The starting design was a 63-residue minibinder with two helices, modelled against orotate phosphoribosyltransferase from Bacteriovoracales. All the structures and binding effects here are computed estimates that would need experimental confirmation.

Target sequence: MSIANEVAKILLEIGCVQVKPKDPFTYASGLKGPIYCDNRKVLSHVKERNIIIDAFVKLIQEKNLEFDQLAGLATAGIPHAAFIASKLDLPMIYIRDKAKGHGKGNQVEGDFIPGQKVLLIEDLVNQGSSLEKAVQGAVDAGLNVVGCLSIVDYEMAKSRDILKKLNLDLFSLTNFSHLADTACVLGKIGKDEVELLRAWQKDPAGWHESL

Starting binder: QSSEEEESNRRYMETFREILAELIKEAKRSSGKARRKILREMAKAIRNFEDFLAEVLRKALQQ

A model of the two together, with the target as the first chain:
Amino acid sequence: MSIANEVAKILLEIGCVQVKPKDPFTYASGLKGPIYCDNRKVLSHVKERNIIIDAFVKLIQEKNLEFDQLAGLATAGIPHAAFIASKLDLPMIYIRDKAKGHGKGNQVEGDFIPGQKVLLIEDLVNQGSSLEKAVQGAVDAGLNVVGCLSIVDYEMAKSRDILKKLNLDLFSLTNFSHLADTACVLGKIGKDEVELLRAWQKDPAGWHESL
Amino acid sequence: QSSEEEESNRRYMETFREILAELIKEAKRSSGKARRKILREMAKAIRNFEDFLAEVLRKALQQ
Repeated sequence: MSIANEVAKILLEIGCVQVKPKDPFTYASGLKGPIYCDNRKVLSHVKERNIIIDAFVKLIQEKNLEFDQLAGLATAGIPHAAFIASKLDLPMIYIRDKAKGHGKGNQVEGDFIPGQKVLLIEDLVNQGSSLEKAVQGAVDAGLNVVGCLSIVDYEMAKSRDILKKLNLDLFSLTNFSHLADTACVLGKIGKDEVELLRAWQKDPAGWHESL
Repeated sequence: QSSEEEESNRRYMETFREILAELIKEAKRSSGKARRKILREMAKAIRNFEDFLAEVLRKALQQ
């Protein structure tokens, strides 16, 4: 089984990803949507966690990524960065969601030297705005960001624009397309509901009103 | 049929084949209650694949 399908199956089975296109979630914004992703449950499922961490290690090796440190993105990316760093005997830092205090360079925690190359580790890339802020935080600290790995990439148009703007490569273990197809194969949603998911992906803000 | 719809159908069929093959391997490595759970998952996936094929045929016959 491909890693994208294997990870998608894991996330759906342990309940990290839930899909309810006909009984949607209400997000904090007040918008409704058909999908919820909370990959924090992975940490408590040792077998599934090990598969995900081994997939990250394999991806790093296959892409021949060269970097000085791993950088976990707060908060959900930090544990995965630590597990990868432990397996590869690599140093790590982490990047806060907000700068600490005043001035530039306060977002990065750990021991680093300006000019070091860092590989970012994230759990989910949705619209990409939190990733953009994390990249800016690293750049403000004098670090060189060489790429980002994530468990899930929602393949959003806005995130593609952000990645292009940053000239940043993103490699994900799985993505929205594989999650939708796997959910359908497993009987969590019907084929017609896959279309509802894709409609949301294209226009999250307008999705519910267009129903 | 659009090329996007054809690619989506191919991806679904490939996903189904991969998942079914893995469930078969898991069933062979299991017994008792664990095996019965896997067999129920397989039956559900097969029924969903039948619905997928019915939809594909329905769209083709509308042409």

The binder's first helix laid Y12, T15, F16 and I19 against a target helix, all touching its V185. At one end of this patch, binder R11 formed a salt bridge with target D181. At the other, binder E18 hydrogen-bonded to target S2 and N5. The second helix added K44, N48 and F52 along the target's stretch from V185 to K191.

Each mutant was built on, and compared with, the best design so far, called the reference.

## Mutant 1: T15H/F16L

The binder with T15H/F16L was predicted to bind less avidly than the reference. T15 had rested against target D181 and V185, and F16 against V185. The mutant could not be placed reliably, so its contacts are unknown. Histidine may have been too bulky, or leucine too small to replace the ring.

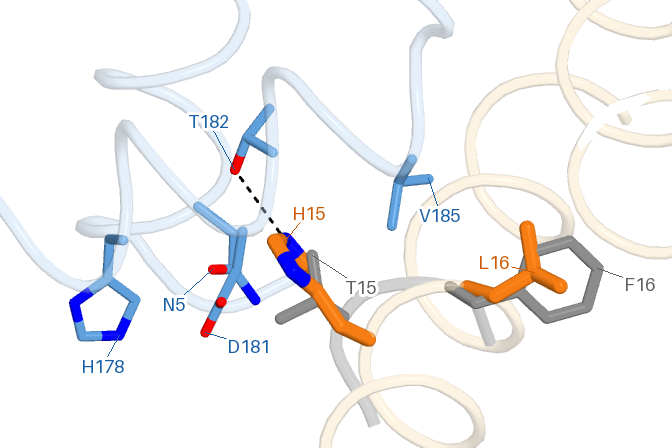
T15H/F16L near target D181, T182 and V185, with old side chains in gray, new ones in orange and target residues in blue. Here and below, any dashes link polar atoms that lie close in one sampled model; the text counts only contacts that most of the models share.

## Mutant 2: R11K/E18L

Carrying R11K/E18L, the binder was impaired in predicted binding. No dependable pose emerged. Lysine keeps the charge that R11 offered target D181, though with shorter reach, while leucine's side chain cannot make E18's hydrogen bonds to target S2 and N5.

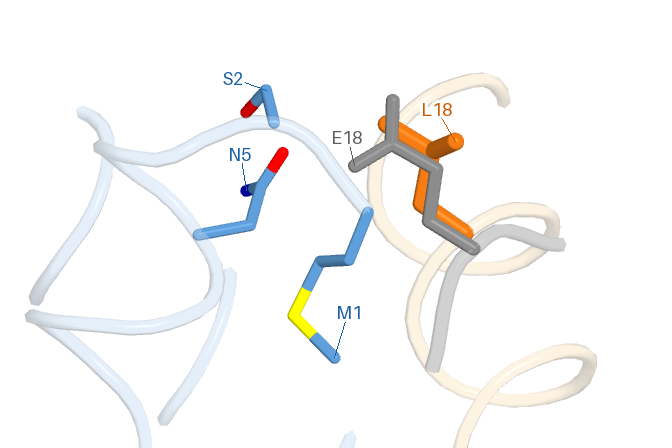
E18L beside target M1, S2 and N5.

## Mutant 3: R11W/Y12K/N48L

In the model, R11W/Y12K/N48L seemed to disfavor complex formation. Its placement was uncertain. The mutations removed the charge that paired with target D181, swapped the ring against target C184 and V185 for a charged chain, and took away the amide that bonded to V185's backbone. Any of these could have contributed.

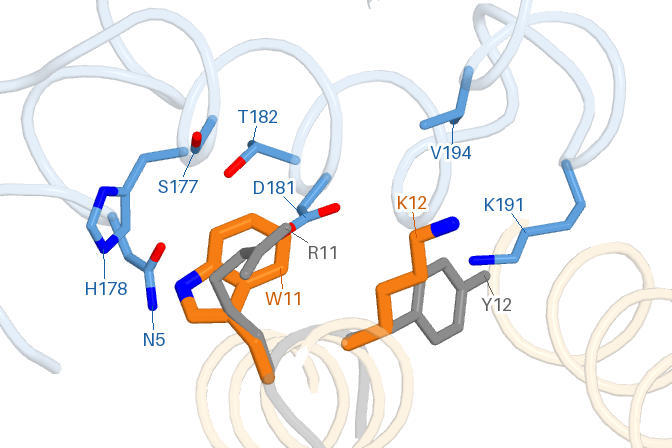
R11W/Y12K laid onto the reference pose, near target H178, D181 and K191.

## Mutant 4: Y12F/T15V

Y12F/T15V was a large predicted improvement on the reference. Both mutations remove a hydroxyl while keeping roughly the same shape. F12 retained target C184 and V185 and added D181, while V15 retained D181 and V185 and added T182. Elsewhere, binder R11 reached target H178, I19 touched target K9, and E26 formed a salt bridge with K9.

Hydroxyls are costly to bury without a partner, so this patch probably suited nonpolar side chains better. The pair became the new reference.

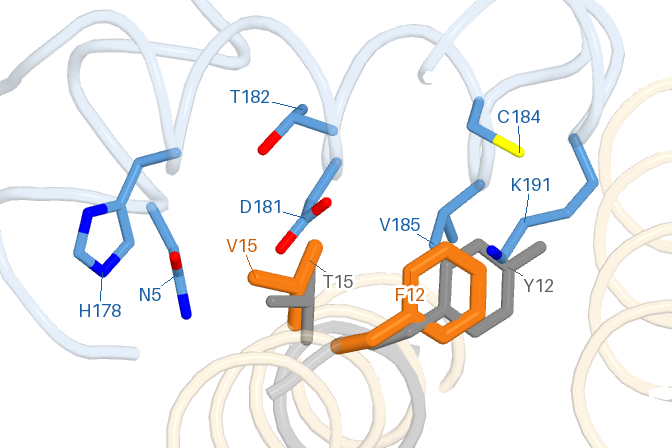
Y12F/T15V against target D181, T182, C184 and V185.

## Mutant 5: R11Q/A45F

The computed effect of R11Q/A45F on binding was a large reduction. The mutant had no trustworthy pose. Glutamine gave up R11's salt bridge to target D181. On the second helix, A45 already touched target V185, so a phenyl ring there may have crowded the interface.

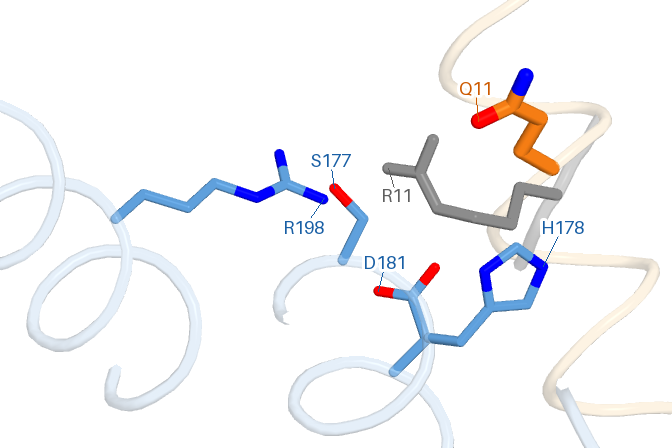
R11Q laid onto the reference pose, among target S177, H178, D181 and R198.

## Mutant 6: S8R/E41Q

The S8R/E41Q variant was expected to bind much more tightly than the reference. E41 had sat near another negative charge, target E13. Neutral Q41 avoided that pairing, lay against target L186 and hydrogen-bonded to its backbone. R8 traded serine's hydrogen bond with target R198 for contact between like charges.

Q41 offers the more natural explanation, though it was not tested alone. Both mutations entered the reference.

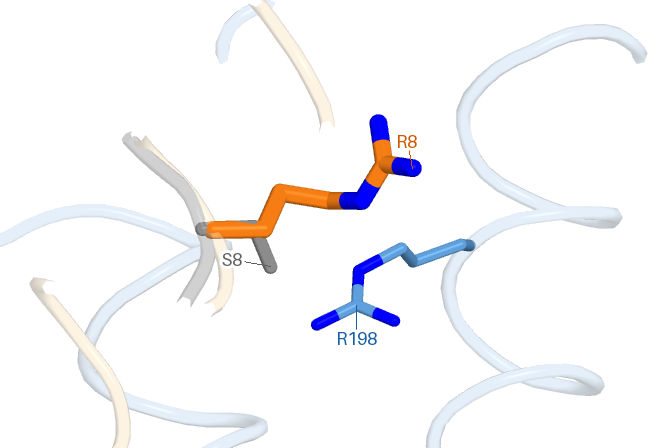
S8R next to target R198.

## Mutant 7: S3E/K44A

The binder with S3E/K44A was predicted to bind about as avidly as the reference, which stayed in place. Position 3 had no lasting target contact with either residue. A44 only grazed target G187, where K44 had rested, suggesting that this loop contact was worth little.

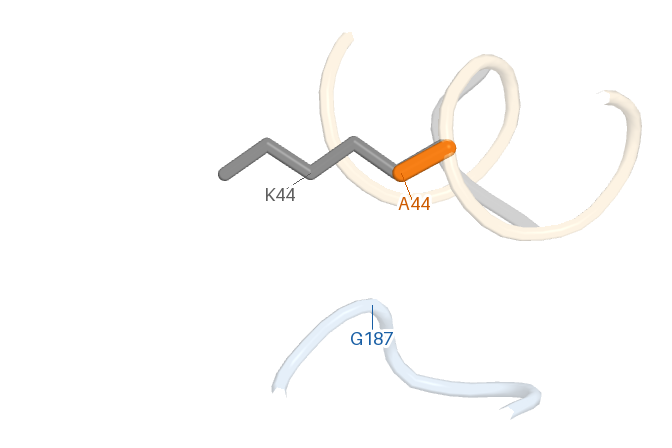
K44A beside target G187.

## Mutant 8: R11N/V15L/A45W

With R11N/V15L/A45W, the binder's modelled binding was severely impaired. No reliable arrangement was found. Asparagine could not keep R11's salt bridge to target D181, and both V15 and A45, which touched target V185, were enlarged. As with A45F, crowding is plausible, but both mutants also changed R11.

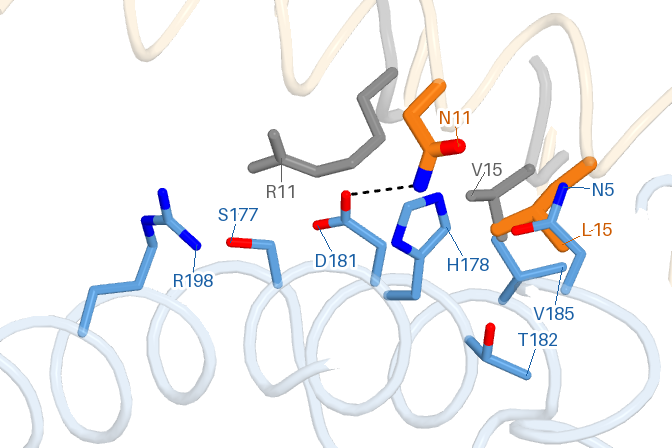
R11N/V15L near target H178, D181, T182 and V185.

## Mutant 9: V15M/E55D

V15M/E55D seemed to strongly disfavor the predicted complex. M15 kept valine's neighbors, target D181, T182 and V185, and extended to N5. D55 preserved E55's salt bridge with target K191. However, binder R11 lost touch with target S177, F12 with target K191, and E18 lost a hydrogen bond to target S2. The longer methionine may have nudged the first helix out of position.

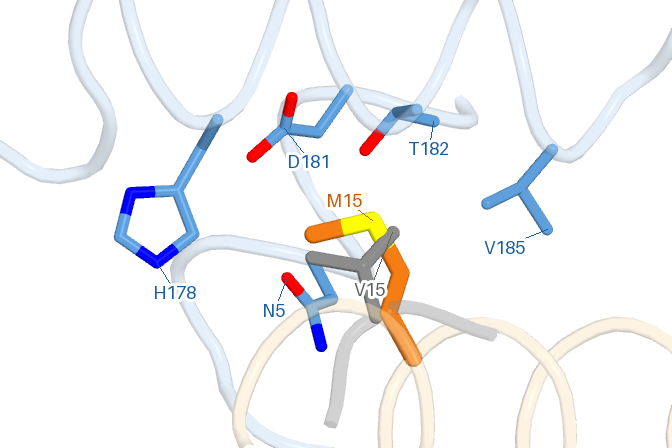
V15M among target N5, D181, T182 and V185.

## Mutant 10: K44A/D51Q

K44A/D51Q brought no real change in predicted binding and was not kept. A44 again gave up most of the contact with target G187. Q51 settled against target K191, which D51 had only brushed, but this fuller contact yielded no net gain.

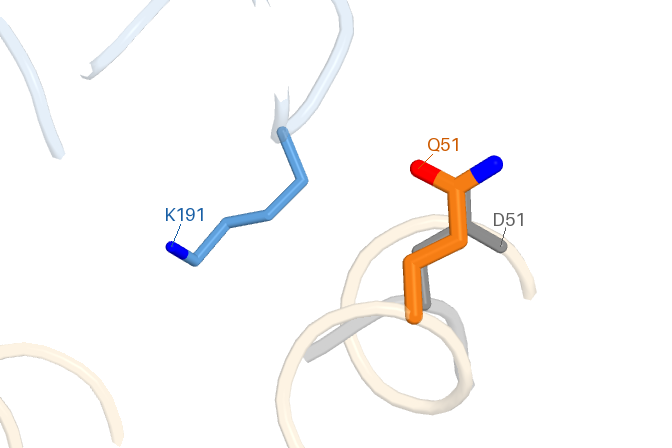
D51Q beside target K191.

## Mutant 11: R11I/K44Q

The computed effect of R11I/K44Q was neutral, so the reference stood. I11 still touched target H178 but lost S177 and the salt bridge to D181. It also removed a positive charge near target R198. Q44 maintained the contact with target G187, and binder R8 gained a salt bridge with target E195. R11's salt bridge was apparently dispensable here, perhaps because these changes compensated.

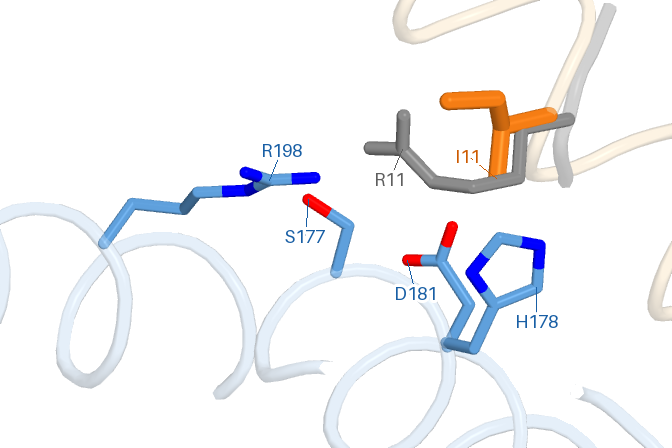
R11I near target S177, H178, D181 and R198.

## Mutant 12: R11V/E18D/F52Q

The R11V/E18D/F52Q variant was expected to bind far less tightly than the reference. V11 kept only target H178, much as I11 had. The shorter D18 still hydrogen-bonded to target N5 and the backbone of S2, but lost the other bond to S2. Q52 lost the phenylalanine's contact with target K191.

Binder F12 also left target C184 and K191, and N48 lost its bond to the backbone of target I189. New links from binder R8 to target E195 and binder E14 to target H178 evidently did not make up for this.

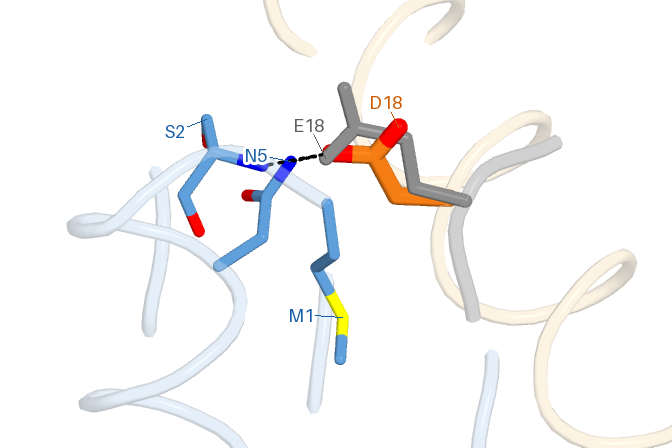
E18D beside target M1, S2 and N5.

## Mutant 13: M42I/A45G/L61A

The binder with M42I/A45G/L61A was predicted to bind more avidly than the reference. Positions 42 and 61 had no persistent target contact before or after. G45 only skimmed target C184 and V185, whereas alanine had sat against V185. Meanwhile, binder E22 gained contact with target K9, and L23 with target L186.

Glycine usually destabilizes a helix, but losing the methyl may have let the binder settle closer. The other mutations could have acted through the binder's fold. All three were carried forward.

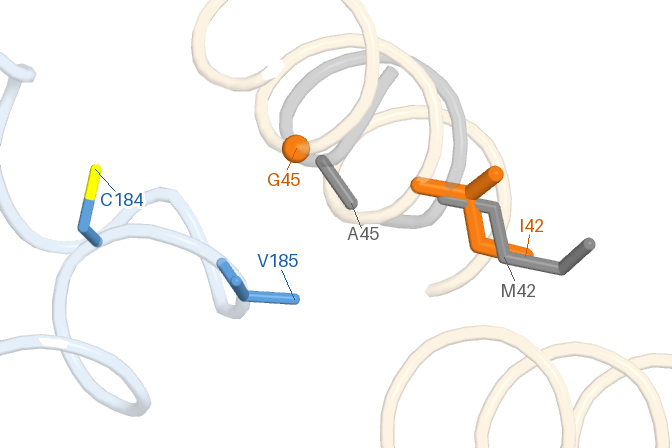
M42I/A45G, shown with target C184 and V185.

## Mutant 14: R11K/F12Y/N48Y

Carrying R11K/F12Y/N48Y, the binder was greatly impaired in computed binding. K11 scarcely reached target D181, losing arginine's salt bridge and its contacts with target S177 and H178. Y12 kept the ring's contacts and added target K191. Y48 spread over target C184, G187, I189 and G190, but lost asparagine's hydrogen bonds to the backbone of C184 and I189.

Binder V15 also slipped off target V185 and touched N5. The broader contact at 48 seems to have been a poor trade for a precise fit.

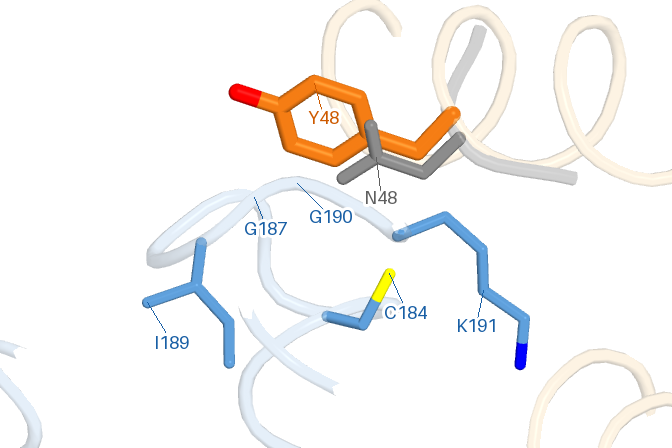
N48Y against target C184, G187, I189 and G190.

## Mutant 15: R8Q/E22Q

R8Q/E22Q seemed to leave modelled complex formation unaffected and was not adopted. Q8 stayed against target R198, replacing the like-charge pairing with a hydrogen bond. Q22 touched target M1 and K9, just as E22 had. Neither original charge appeared essential.

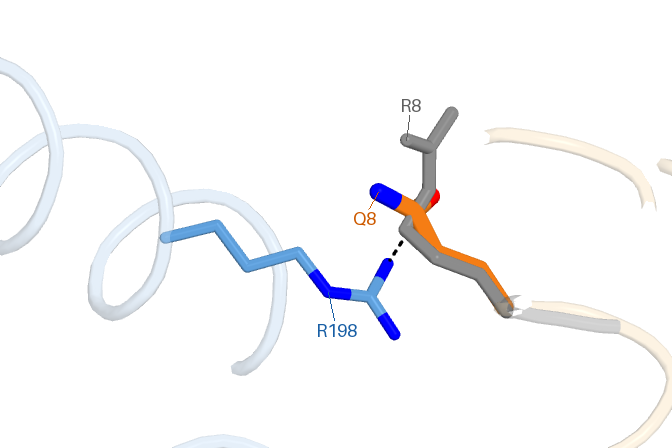
R8Q next to target R198.

## Mutant 16: R8E/A34E/K44A

R8E/A34E/K44A made no appreciable difference to predicted binding, and the reference was retained. E8 lay against target R198 without forming a salt bridge, despite the opposite charge. Position 34 remained off the interface, and A44 again had little contact with target G187. Tolerance of either charge at 8 hints that Q41 supplied much of mutant 6's gain.

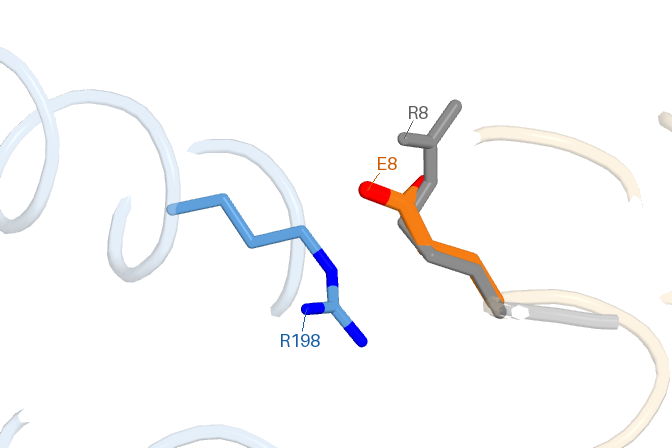
R8E next to target R198.

## Mutant 17: R8L/E55H

The computed effect of R8L/E55H on binding was a reduction. L8 kept the contact with target R198, and H55 lost glutamate's faint contact with target K191. These small changes do not clearly explain the result.

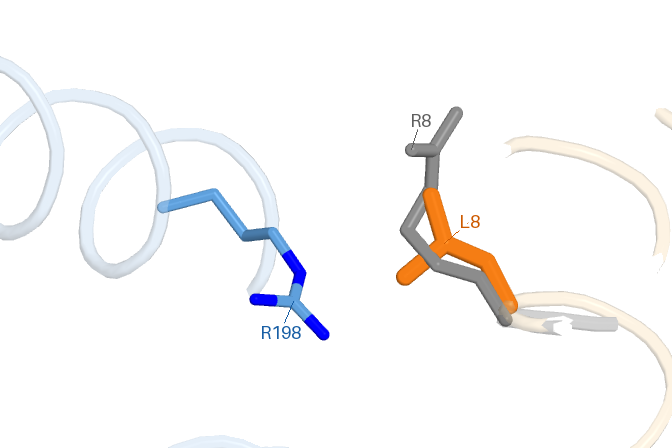
R8L next to target R198.

## Mutant 18: E26Y/F52Q

The E26Y/F52Q variant was expected to bind much less tightly than the reference. Y26 made no lasting target contact, giving up E26's salt bridge with target K9 along with its proximity to the like-charged E13. Q52 barely reached target K191, and binder V15 picked up target N5. Both F52Q mutants fared badly, suggesting that the ring against K191 matters, although neither isolated it.

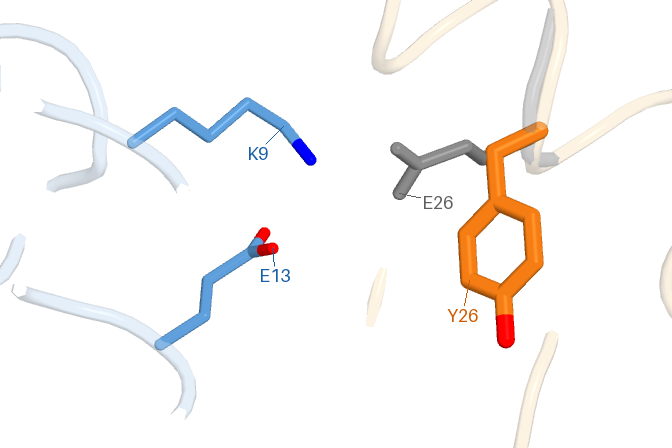
E26Y near target K9 and E13.

## What the target wants

The best design overall was mutant 13, which combined S8R/Y12F/T15V/E41Q/M42I/A45G/L61A. Its interface was modelled with confidence, and it was predicted to bind far better than the starting design.

Final binder: QSSEEEERNRRFMEVFREILAELIKEAKRSSGKARRKILRQIAKGIRNFEDFLAEVLRKAAQQ

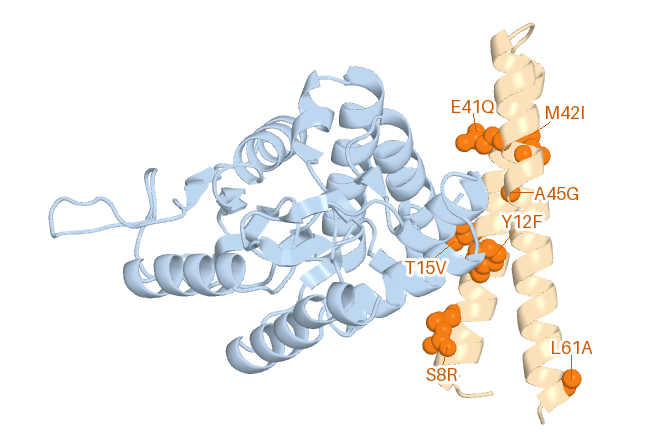
The final complex, with the target in pale blue, the binder in pale orange and side chains that differ from the start as orange spheres.

The predictions favor a snug, nonpolar patch around target V185, made by binder F12, V15, F16 and I19, with L23 reaching target L186. Position 15 appears to need a compact side chain, and position 45 little or none. Every mutant that enlarged either fared worse, though always alongside other mutations.

Around this patch, the models favor polar groups that meet the target's backbone: binder E18 at target S2, a neutral Q41 at L186, and N48 at C184 and I189. They also support keeping binder F52 against target K191 and E26 paired with target K9. Binder R11 suited target D181, although isoleucine was tolerated in one combination. Positions 8 and 44 were more forgiving, with 8 accepting long polar side chains of either charge or none.

The changes to avoid, on these predictions, are hydroxyls or extra bulk in the central patch, an acid at binder position 41 near target E13, and hydrophobic replacements for the side chains that hydrogen-bond to the target's backbone.